The target is a thioredoxin from Paenibacillus aquistagni, a member of a family of small proteins best known for thiol-disulfide exchange. The site of interest is a largely helical surface that mixes hydrophobic, polar and charged side chains.

The target sequence is: MNEVSGEQVKAALREGTVLPLMDALYVYSPFCGTCRLAERLLEVVNESLPDCRLMKLNIMRHPDLAAQLRIKSVPCVIKWHSSHPEKQSKYIYAMHSVTHLYEELQGRFDQ

The starting binder is a nanobody of 113 residues: DVQLQASGGGSVQAGGSLRLSCVASQNVSSFELLGWYRQVPGSQRERVALIIGDRTNYAGSVEGRFTISRDNAKNSIYLQMNNLKPEDSAVYYCRAWKDEFYWGQGTQVTVSS

Numbering runs sequentially along each chain, with no antibody scheme applied. Every structure and binding outcome here comes from computation, and nothing has been measured. The starting nanobody serves as the current lead, although its model has no dependable placement on the target.

The first trial is E32K, and predicted binding deteriorates against the current lead. The mutation reverses a charge in the binder's CDR1, replacing a carboxylate with a long side chain ending in an amine. Neither version docks convincingly, so the loss cannot be traced to a particular contact.

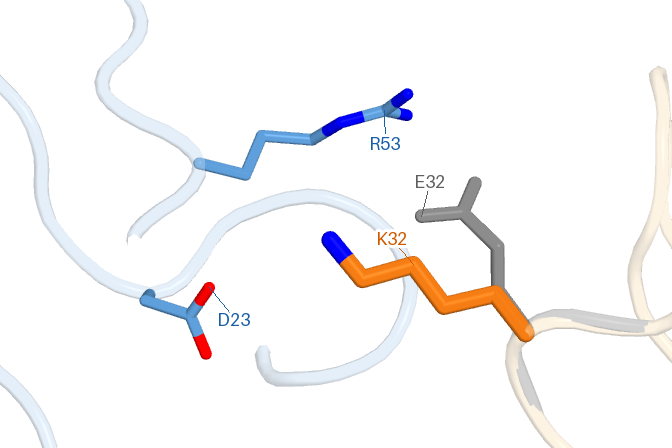
E32K near target D23 and R53, with the old binder laid onto the new pose, the old side chain in gray, the new one in orange and target residues in blue. Each close-up shows one of several predicted models, with close polar atoms joined by dashes; only those that persist from model to model count as bonds in the text.

It seems that E32D, placed in the current lead, is unfavorable to predicted binding. Aspartate keeps the negative charge but is one methylene shorter. The pose is still uncertain, though the result suggests that charge alone is not enough at this position and that reach may matter too.

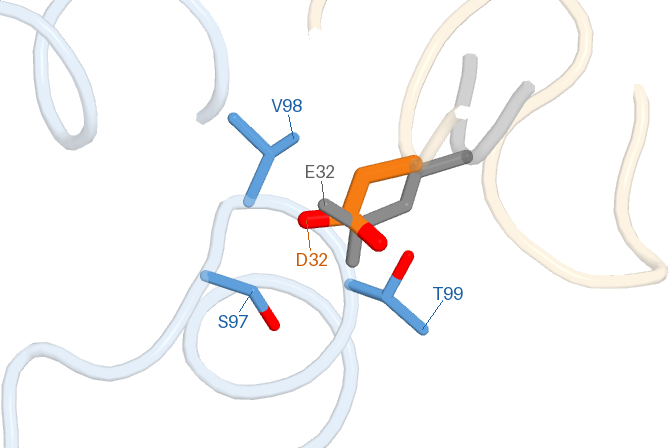
E32D, shown with target S97, V98 and T99.

L33P appears to be neutral in the predictions. Proline removes a backbone NH and restricts the conformation of CDR1, which is a substantial change from leucine. With neither model securely placed, this says little about what the position touches, and the lead keeps its leucine.

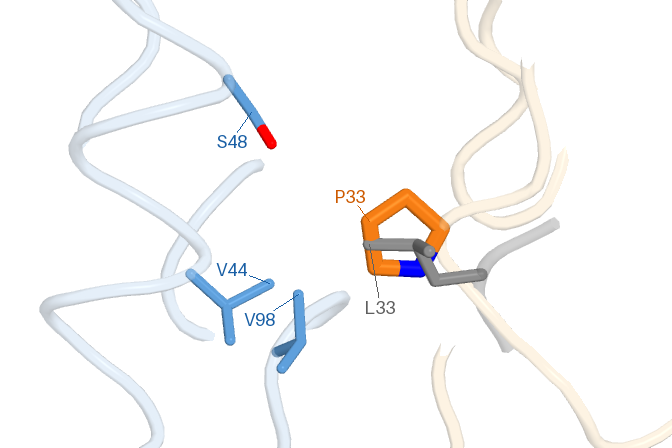
L33P, shown with target V44, S48 and V98.

For L33H/F101L, the computed change in binding is essentially nil. The pair puts a polar ring into CDR1 and exchanges an aromatic ring in CDR3 for an aliphatic side chain. No reliable pose emerges, and the two mutations could each be harmless or could offset one another.

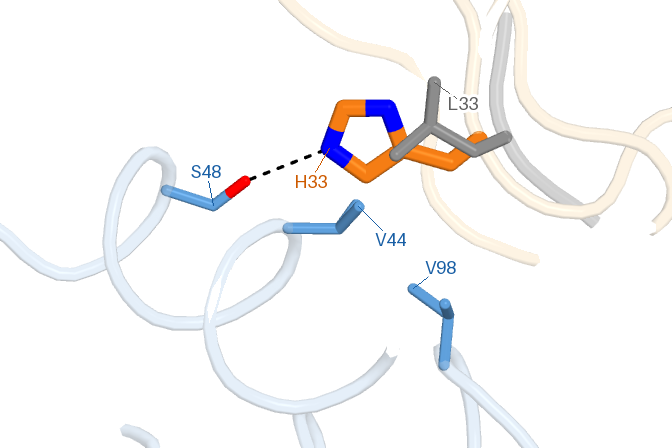
L33H, shown with target V44, S48 and V98.

Where E32L is made, the binder's predicted affinity slips. Leucine has roughly the bulk of glutamate, but no charge and no side-chain capacity for hydrogen bonding. The models give no trustworthy contacts, yet glutamate has now outdone a basic residue, a shorter acid and a hydrophobe.

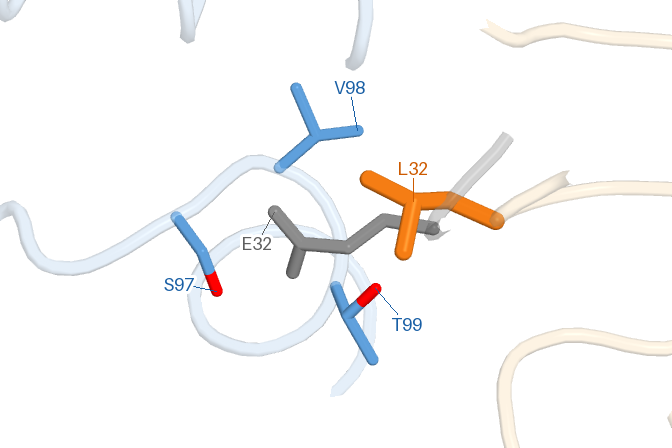
E32L, shown with target S97, V98 and T99.

With R55E, modelled binding holds steady against the current lead. This charge reversal lies in the binder's CDR2, and the docking is unresolved both before and after it. In this background there is no evident preference between a long basic side chain and an acidic one.

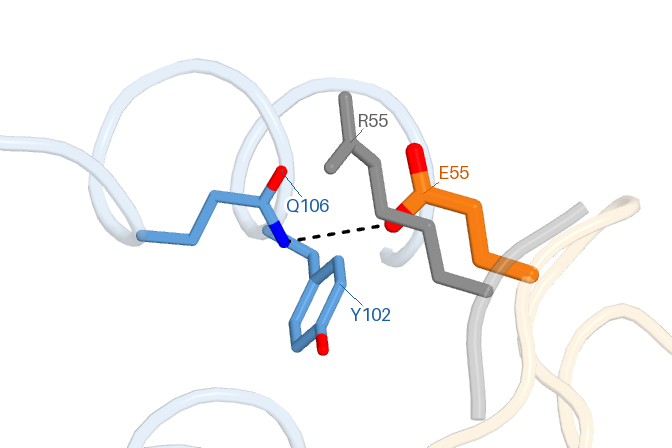
R55E, shown with target Y102 and Q106.

R95N seems inconsequential for predicted binding. At the base of CDR3, a long, positively charged side chain gives way to a short neutral amide. Because the binder has no settled position in either model, I would not conclude that the arginine is dispensable, and it stays in the lead.

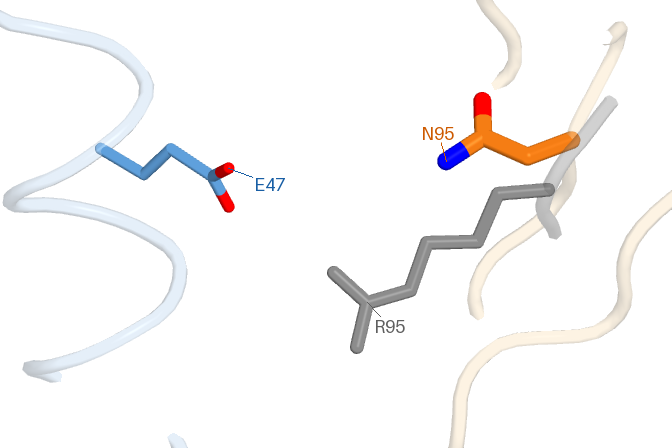
R95N, shown with target E47.

By the calculation, G53P appears to compromise binding. Glycine can adopt backbone angles that are closed to proline, so the mutation may distort the CDR2 turn. That is an inference from general chemistry, since neither model places the loop reliably on the target.

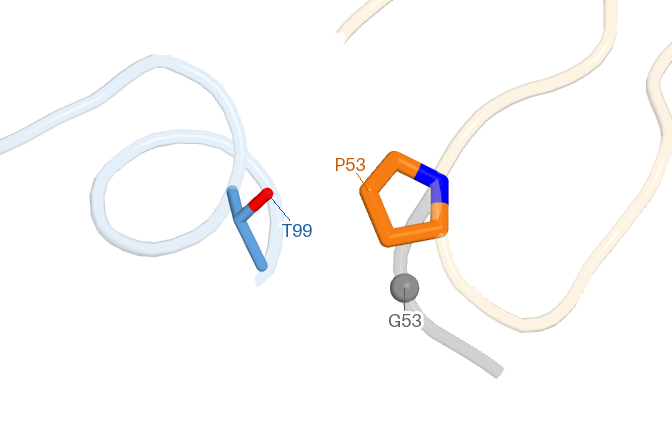
G53P, shown with target T99.

For L33F/N57F, the prediction is a decrease in binding. Phenyl rings enter both CDR1 and CDR2, the latter replacing an amide that can donate and accept hydrogen bonds. Added bulk or lost polarity could be responsible, but the pose remains doubtful and neither mutation is tested separately.

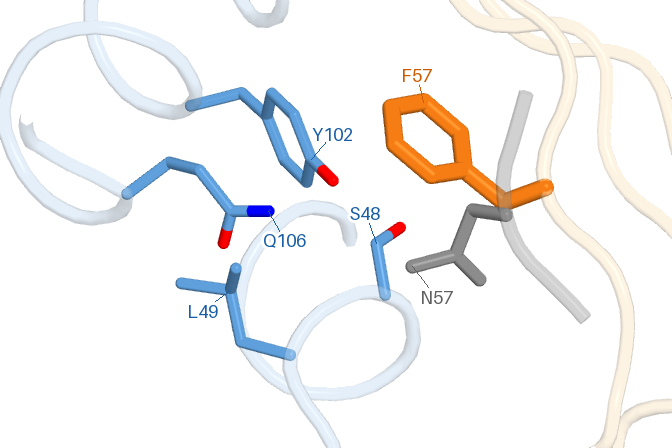
N57F, shown with target S48, L49, Y102 and Q106.

When E32N/W97D goes in, computed affinity slips. The binder loses its CDR1 carboxylate and trades a large CDR3 indole for a small acid. There are no dependable contacts to compare. The result agrees with the earlier losses at position 32, although removing the tryptophan may also contribute.

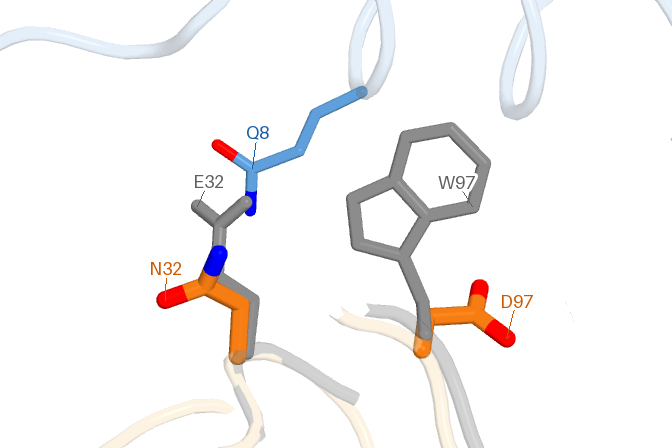
E32N/W97D, shown with target Q8, with the old binder laid onto the new pose.

With L33E/L50I, predicted binding deteriorates relative to the current lead. One mutation places a charge at a hydrophobic CDR1 position, and the other moves a side-chain branch closer to the backbone in CDR2. Either could be costly, and the poorly defined poses cannot distinguish them. The starting sequence is still the lead.

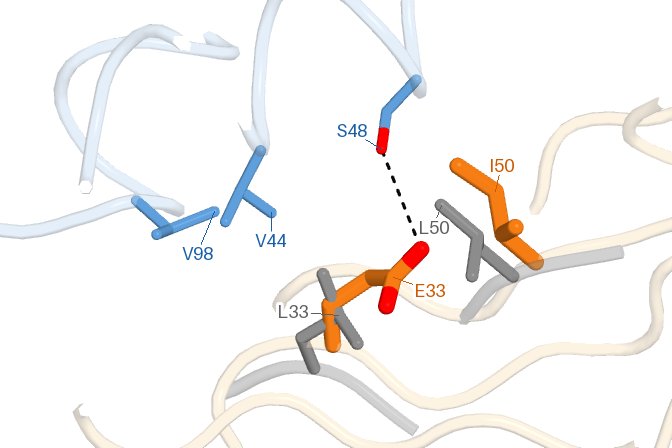
L33E/L50I, shown with target V44, S48 and V98.

Placed in the current lead, I52V seems favorable to predicted binding. The mutation trims a single carbon from a CDR2 side chain while keeping it hydrophobic and beta-branched. The binder now adopts a credible pose, with its V52 resting against the ring of target Y102. The smaller residue may let the loop seat more closely, although there is no reliable isoleucine pose to confirm that.

We can also read the rest of the interface now. Binder E32 hydrogen bonds to target S97 and T99, binder L50 lies against target S48, and binder R55 forms a salt bridge with target E103. I52V is carried forward.

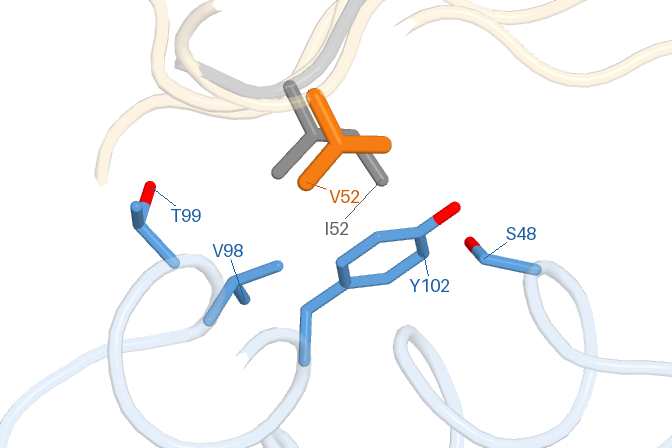
I52V, shown with target S48, V98, T99 and Y102.

In the calculation, L50F appears to compromise binding. The binder's leucine sits against target S48, and with phenylalanine in its place the pose is no longer dependable. A plausible reading is that a rigid ring fits poorly so close to the target helix. The lead retains L50.

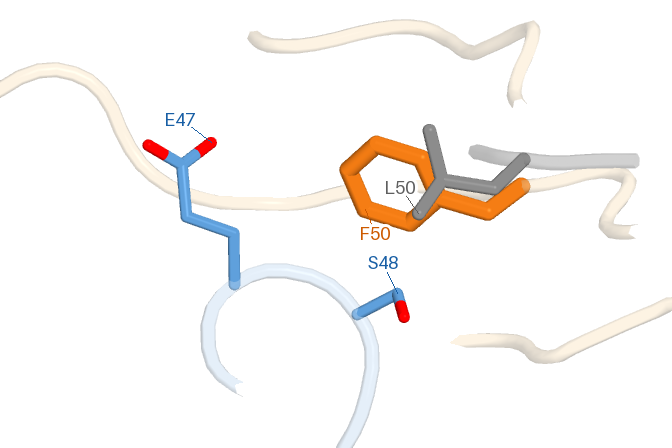
L50F, shown with target E47 and S48.

For E32N, the computed change is a large decrease in binding. In the lead, binder E32 hydrogen bonds to target S97 and T99 and to the backbone of V98 and T99, while also lying against V98. With asparagine, the binder loses its defined placement altogether.

These target residues sit where a loop enters a helix. The first turn of a helix typically exposes backbone NH groups and carries a partial positive charge, which suits a carboxylate. Glutamate probably supplies both the charge and the length to reach them. That would account for every replacement tried, since aspartate is short, asparagine is short and neutral, leucine cannot accept hydrogen bonds, and lysine has the opposite charge.

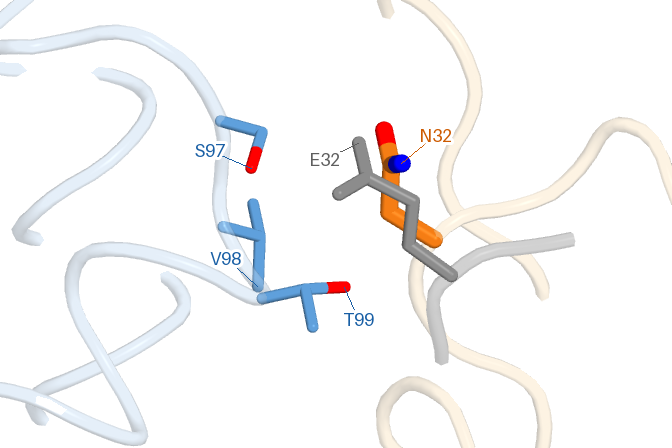
E32N, shown with target S97, V98 and T99.

Where R55H is made, predicted affinity climbs sharply. The binder's arginine lies against target Y102 and E103 and forms a salt bridge with the latter. Histidine gives up that salt bridge, keeps the contact with Y102, and both touches and hydrogen bonds to target Q106.

An exposed salt bridge often contributes little once water has been displaced and a flexible side chain has been ordered. The compact imidazole may do better because it offers a flat packing surface and a hydrogen bond at less conformational cost. Simply removing the positive charge seems an insufficient explanation, as R55E made no difference, albeit in the earlier, poorly docked background. R55H joins I52V in the current lead.

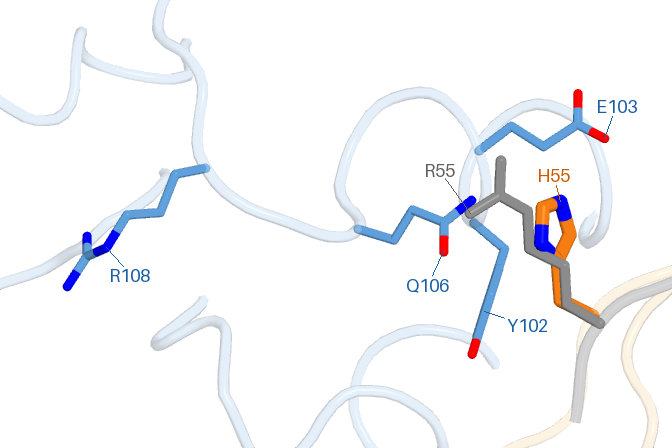
R55H, shown with target Y102, E103, Q106 and R108.

With L33V, modelled binding holds steady against the current lead. The binder's leucine only grazes target V44 and S48, and valine makes similarly faint contact with those residues and with V98. Elsewhere, binder Y37 gains a hydrogen bond to target E47, and binder W97 comes to rest against target L41. These additions bring no clear net benefit, and the mutation is not adopted. Such light contact is consistent with the earlier tolerance of proline at position 33.

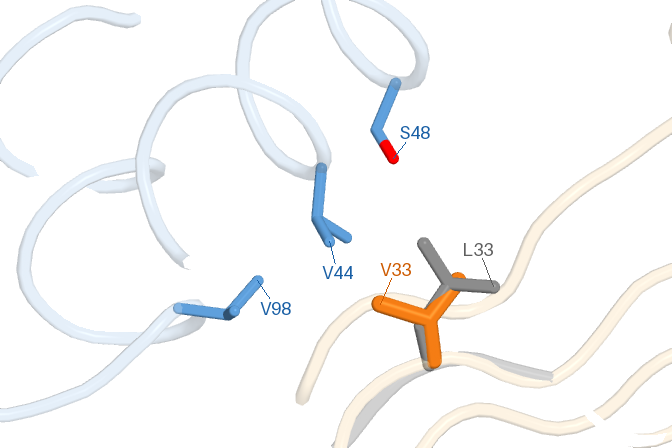
L33V, shown with target V44, S48 and V98.

It seems that L33V/F101Y, added to the current lead, is favorable to predicted binding. Binder V33 again just brushes target V44, S48 and V98, and the hydrogen bond from binder Y37 to target E47 reappears. In CDR3, the tyrosine lies against target V44 as the phenylalanine did.

Since L33V alone is neutral, the difference points to F101Y, at least in the presence of V33. The contacts do not explain the gain, because the new hydroxyl has no identified partner and the Y37 bond also forms without it. Both mutations are kept.

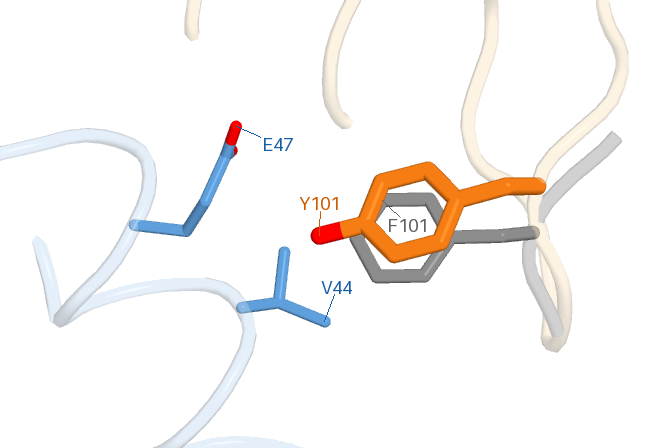
F101Y, shown with target V44 and E47.

The best design overall is L33V/I52V/R55H/F101Y. Its predicted binding is far better than that of the starting nanobody, though the modelled interface warrants only moderate confidence.

Its sequence is: DVQLQASGGGSVQAGGSLRLSCVASQNVSSFEVLGWYRQVPGSQRERVALIVGDHTNYAGSVEGRFTISRDNAKNSIYLQMNNLKPEDSAVYYCRAWKDEYYWGQGTQVTVSS

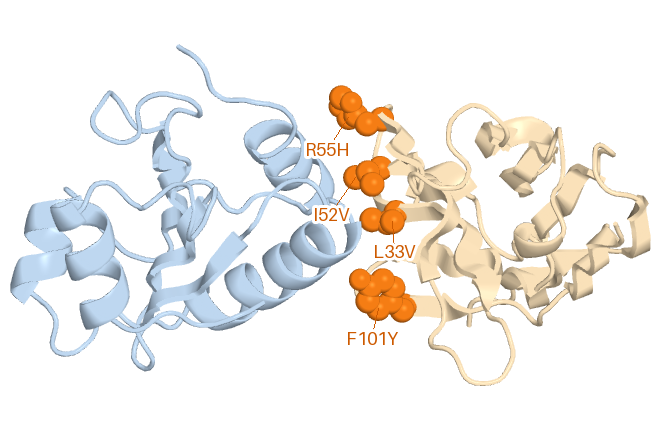
The whole final complex, with the target in pale blue, the binder in pale orange and the side chains that differ from the start as orange spheres.

For this target, the predictions favor a binder that spans the helical stretch from R40 to S48 and the one from V98 to E103. The clearest requirement is a glutamate at binder position 32, hydrogen bonding to target T99 and the backbone of V98 and T99. Around target Y102, they favor a small hydrophobe at binder position 52 and histidine at 55, which in the final model hydrogen bonds to both target E103 and Q106. Binder N57 adds hydrogen bonds to target Y102 and the backbone of S48, while binder L50 offers an aliphatic surface to S48.

On the other helix, the model pairs hydrophobic target residues with aromatic side chains. Binder W97 covers target L41 and V44 and extends to V98, and binder Y101 also rests on V44. Target E47 takes a salt bridge from binder R95 and a hydrogen bond from framework Y37. At the edges, binder D99 makes a backbone hydrogen bond with target R40, and framework R47 lies against target P50. These contacts, like that of N57, are less firmly established, because most were never tested individually in a well-defined pose.

The predictions argue against shortening, neutralizing or reversing the acid at binder position 32, and against phenylalanine at 50 or proline at 53. Position 33 accepts valine, but the pairs containing phenylalanine or glutamate there fare worse, as does the pair that removes W97, without any one mutation being singled out. Overall, the favored binder keeps its glutamate anchor, presents compact CDR2 side chains to target Y102, and keeps aromatic rings over target V44.